# Refining a minibinder against shikimate kinase

The target is a shikimate kinase from the FCB group of bacteria, an enzyme that phosphorylates shikimate on the route to aromatic amino acids.

Target sequence: MSASDLDIPIFLTGFMATGKTHVGRLLARHLQRDFADTDDMISERAGKAIPEIFSQDGEDAFRQWERDCVEDAAYRGHVVVALGGGAIAQPENLKTIRQAGALLVCLSADVETILERVARRNDRPLLAGLSCEEKRAKIESILEERAPFYAQADVTLASTSDSRPETMVQELLELMAERGLPTEPRR

The site spans several helices and loops, mixing nonpolar side chains with acidic and basic ones. The binder is a 66-residue miniprotein that meets it mainly through two helices.

Starting design: NHIPYKSLFLIIERTHDKAAERLDELAKGSPELQEAADAILDAMLDIQMQALHEHEKEEAARKAQQ

All structures and binding effects described here are inferred by computation, and none has been observed in an experiment. Each step applies its changes to the running best and is judged against it.

## Step 1: E13→R, K18→Q and M49→I

With E13→R, K18→Q and M49→I in place, the binder is predicted to bind far worse. No reliable pose emerges, so only the old contacts can guide us. On the first helix, binder E13 forms a salt bridge with target R146, and binder K18 pairs with target D37 and D40. On the second, binder M49 rests against target K135 and K138. Reversing one charge and removing another could undo those pairings, but the changes cannot be judged separately. The starting design stays.

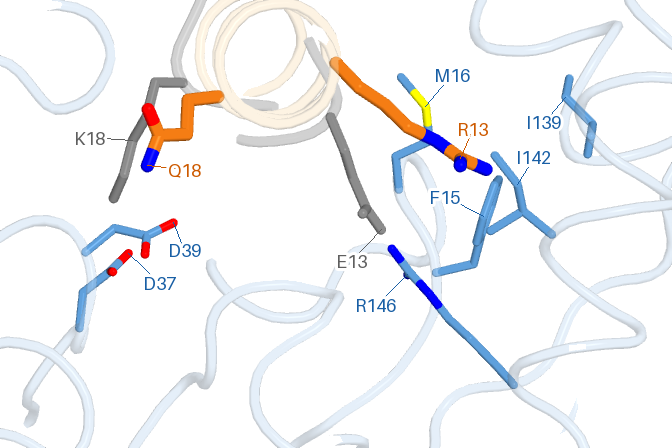
E13→R and K18→Q, laid onto the earlier pose near target M16, D37 and R146, with old side chains gray, new ones orange and target residues blue. Dashes in these pictures mark polar contacts in a single prediction; a bond that most other predictions lack is treated as absent in the text.

## Step 2: S7→A, E13→L and D24→S

By the model's reckoning, the S7→A, E13→L, D24→S variant is a much weaker binder. It too lacks a trustworthy pose. Each change removes a polar group with a partner: binder S7 hydrogen-bonds to target E59, binder E13 pairs with target R146, and binder D24 with target R120. Their combined loss may explain the result, and the changes are dropped.

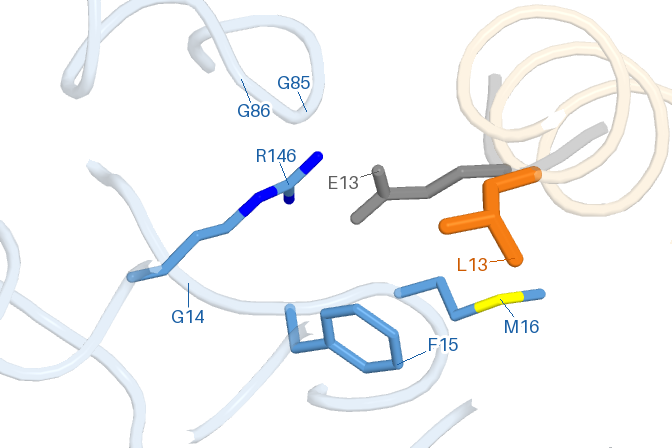
E13→L beside target F15, M16 and R146.

## Step 3: F9→D and E13→K

For the F9→D, E13→K variant, predicted affinity falls steeply. The model cannot place it with confidence. Binder F9 normally lies against target F15 and I142, a greasy surface ill suited to aspartate, while lysine at binder position 13 would bring a positive charge toward target R146. Either could be costly, and neither is kept.

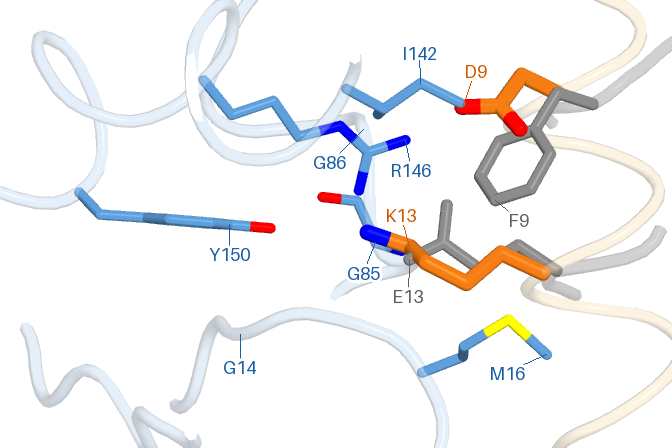
F9→D and E13→K, laid onto the earlier pose near target M16, I142 and R146.

## Step 4: L45→F

Relative to the running best, L45→F is expected to bind better. The leucine, on the binder's second helix, touches only target V118. Phenylalanine keeps that contact and also reaches target M16 and K135, whose long side chain is nonpolar up to its charged tip. The larger ring probably fills space that leucine leaves open. This variant becomes the running best.

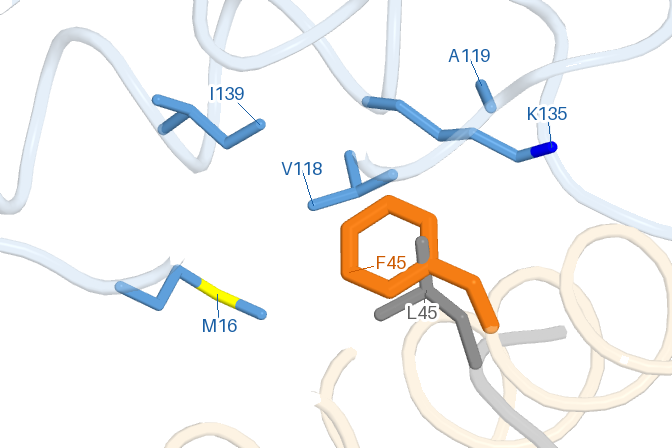
L45→F among target M16, V118, K135 and I139.

## Step 5: A39→K and D46→E

Together, A39→K and D46→E leave predicted affinity about as it is. Binder A39 touches target R121, whereas the lysine finds no lasting partner. Glutamate at binder position 46 preserves the salt bridge to target K135, suggesting that this pairing tolerates a longer acid. The changes are not carried forward.

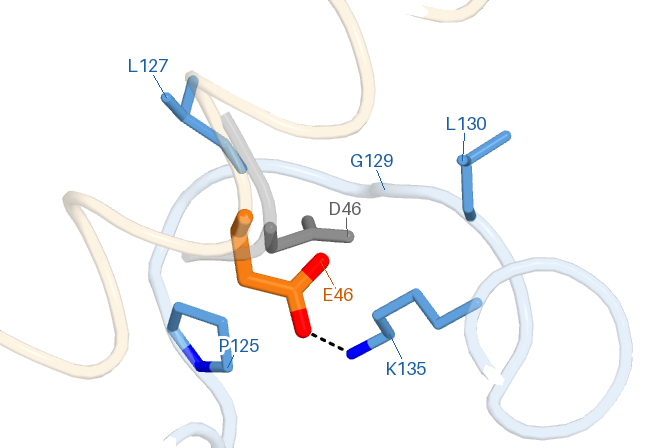
D46→E near target L127, L130 and K135.

## Step 6: H2→N and D17→W

If H2→N and D17→W are introduced, the computed verdict is improved binding. Binder position 2, in the opening loop, makes no stable target contact in either form. At binder position 17, tryptophan gives up a hydrogen bond to the backbone of target A17 but lies across target M16 and V118. Covering that nonpolar patch is a plausible source of the gain, although the pose also shifts and neither change is tested alone. Both enter the running best.

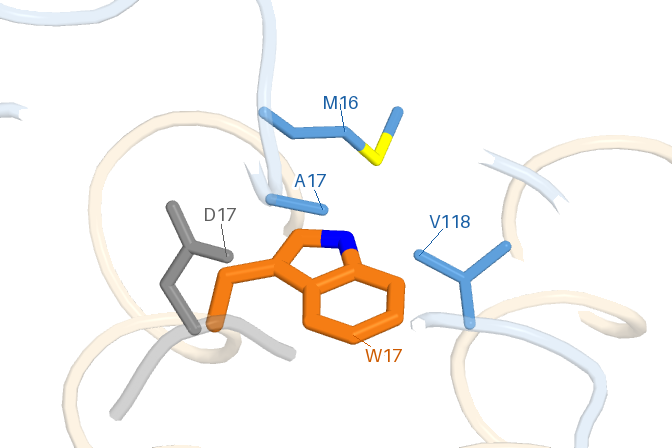
D17→W beside target M16, A17 and V118.

## Step 7: H16→Y, W17→D and D42→S

With H16→Y, W17→D and D42→S in place, the model predicts better binding. Binder H16 has no persistent contact in the running best, but tyrosine there covers target M16 and V118, taking over from the tryptophan. The restored binder D17 regains its hydrogen bond to the backbone of target A17 and pairs with target K20. Binder S42 hydrogen-bonds to target N122, replacing the aspartate's bonds to the backbone of target R120 and R121.

A likely lesson is that moving the aromatic ring to its neighboring position lets the helix satisfy both the nonpolar patch and the nearby charge, though the serine may contribute too. All three changes are carried forward.

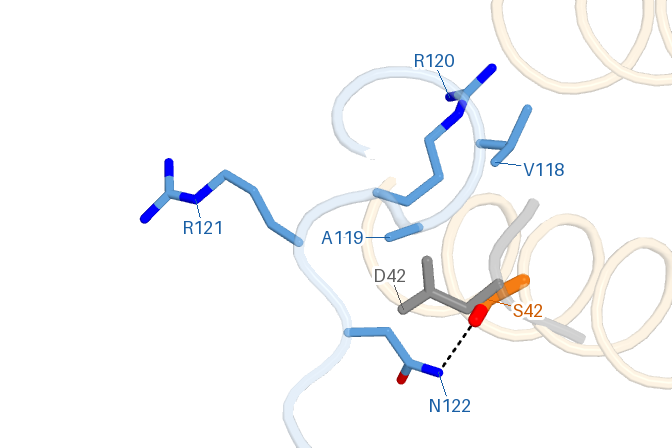
D42→S beside target R120, R121 and N122.

## Step 8: E56→L

By the model's reckoning, E56→L makes a far weaker binder than the running best. Binder E56, well along the second helix, forms a salt bridge with target K138, which leucine only grazes. The lost charge pair is the likeliest cause, although contacts along the binder's first helix also rearrange. Glutamate stays.

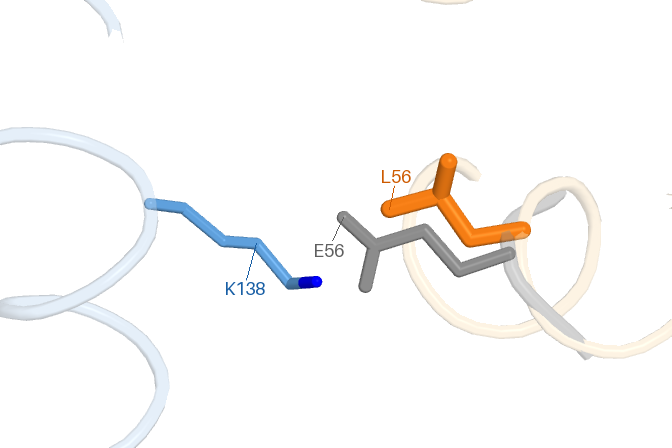
E56→L beside target K138, with the old binder laid onto the new pose.

## Step 9: P4→T and R14→H

For the P4→T, R14→H variant, modelled affinity stays roughly level. Binder position 4, in the opening loop, remains without a regular partner. Binder R14 forms salt bridges with target D39 and E66, but also sits near the like charge of target R63. Histidine keeps the packing against target I50, F62, G84 and G85, and hydrogen-bonds to target D39 and R63. Those bonds and the relief of repulsion may offset the lost salt bridges. The running best is unchanged.

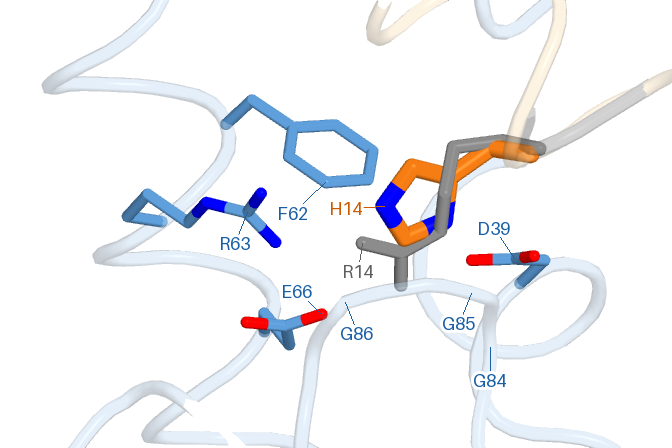
R14→H among target D39, F62, R63 and E66.

## Step 10: L10→R, L41→Q and Q48→R

Relative to the running best, L10→R with L41→Q and Q48→R is predicted to bind far worse. No dependable pose is found. Before the changes, binder L10 sits against target F54 and E59, binder L41 against target R120, and binder Q48 against target M16. Putting charged or polar groups into these packing positions may disrupt both helices' fit. All are discarded.

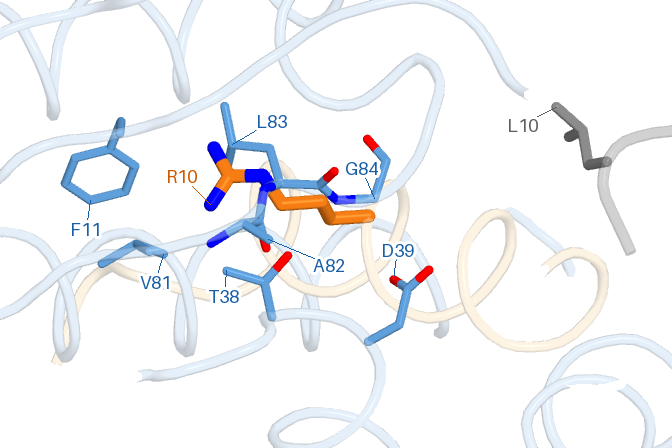
L10→R, laid onto the earlier pose near target T38, D39 and G84.

## Step 11: D46→N

The change D46→N sharply weakens predicted affinity. Asparagine is nearly the same shape as aspartate and still hydrogen-bonds to target K135, but it cannot form a salt bridge. Since glutamate is tolerated here in step 5, the negative charge appears to matter more than the exact length. Aspartate stays.

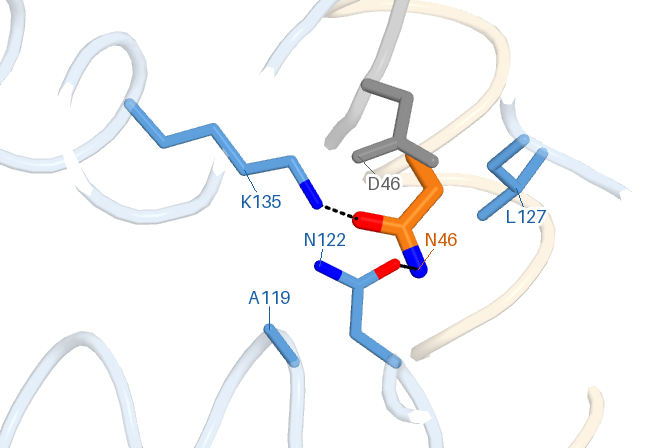
D46→N near target N122, L127 and K135.

## Step 12: F9→L, I11→A and Q50→K

If F9→L, I11→A and Q50→K are introduced, the forecast is a large impairment of binding. Leucine at binder position 9 still meets target I142, and binder position 50 only brushes the target loop around L130 in either form. The clearest loss is at binder position 11, where alanine no longer reaches target P51 and F54. That makes it the leading suspect, though it is not isolated. The variant is set aside.

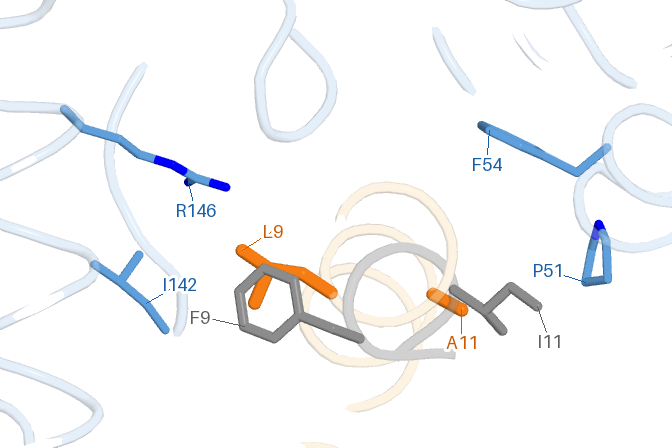
F9→L and I11→A with target P51, F54 and I142.

## Step 13: L10→I and Q48→E

With L10→I and Q48→E in place, computed binding is much worse. Isoleucine at binder position 10 keeps target F54 but loses target E59, and the salt bridge from binder K6 to that glutamate also disappears. At binder position 48, glutamate no longer holds against target M16. Altered branching at one position or a charge beside methionine at the other could be responsible. Neither change is retained.

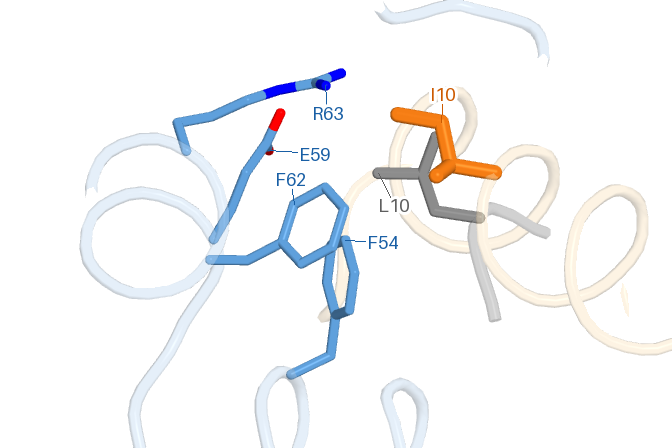
L10→I near target F54, E59 and F62.

## Step 14: Q48→M

By the model's reckoning, the Q48→M variant binds about as well as the running best. Methionine lies against target M16 just as glutamine does. The position seems content with a long, uncharged side chain, which fits the poor predictions for the variants carrying arginine or glutamate here without proving their cause. Glutamine stays.

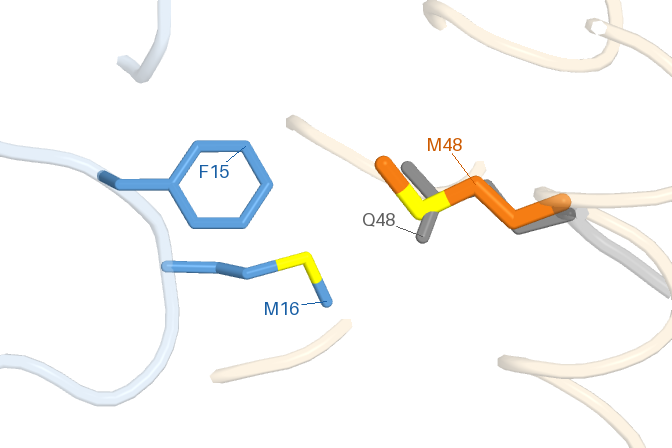
Q48→M beside target F15 and M16.

## Step 15: S7→F and Y16→Q

For the S7→F, Y16→Q variant, expected affinity drops a long way. Glutamine at binder position 16 keeps target M16 but loses target V118. Phenylalanine at binder position 7 touches target E59 as well as F54, yet the pose shifts and binder K6 and L10 lose their packing against target E59. Added bulk, the missing tyrosine ring or both may be at fault. The changes are dropped.

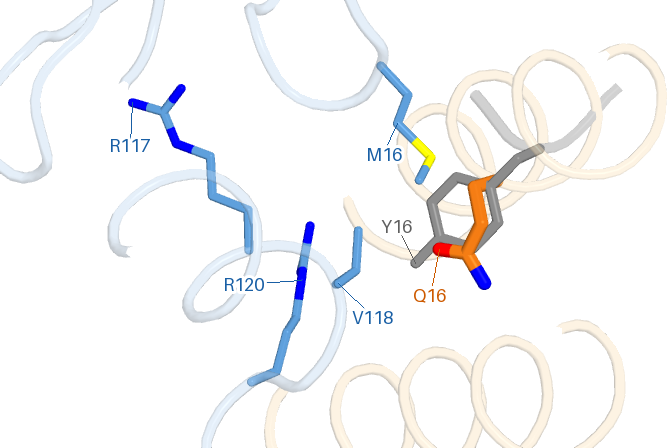
Y16→Q beside target M16 and V118.

## The resulting design

The best design overall comes from step 7. It differs from the start by H2→N, H16→Y, D42→S and L45→F, and is predicted to bind far better, with a confidently modelled interface.

Final design: NNIPYKSLFLIIERTYDKAAERLDELAKGSPELQEAADAILSAMFDIQMQALHEHEKEEAARKAQQ

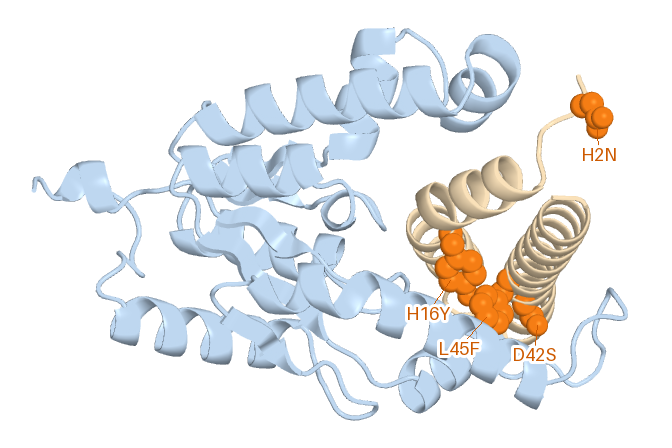
The whole final complex, with the target pale blue, the binder pale orange and side chains that differ from the start as orange spheres.

## What this target wants from a binder

The predictions favor aromatic side chains around target V118: phenylalanine at binder position 45 and, on less direct evidence, tyrosine at 16, which also covers target M16. They favor acids at binder positions 46 and 56, facing target K135 and K138. Removing either charge alone carries a large predicted cost.

Evidence from combined changes supports keeping binder F9 against target I142, binder L10 and I11 against target F54, and binder E13 paired with target R146. The final model also pairs binder D17, K18 and D24 with opposite charges on the target, and binder S42 with target N122. Binder position 14 appears to accept arginine or histidine, and 48 glutamine or methionine.

On these predictions, avoid neutralizing or reversing the acids that face the target's lysines and arginines. Be wary too of shrinking the nonpolar side chains on the binder's first helix, adding bulk at its position 7, or placing charges against the target's nonpolar patches.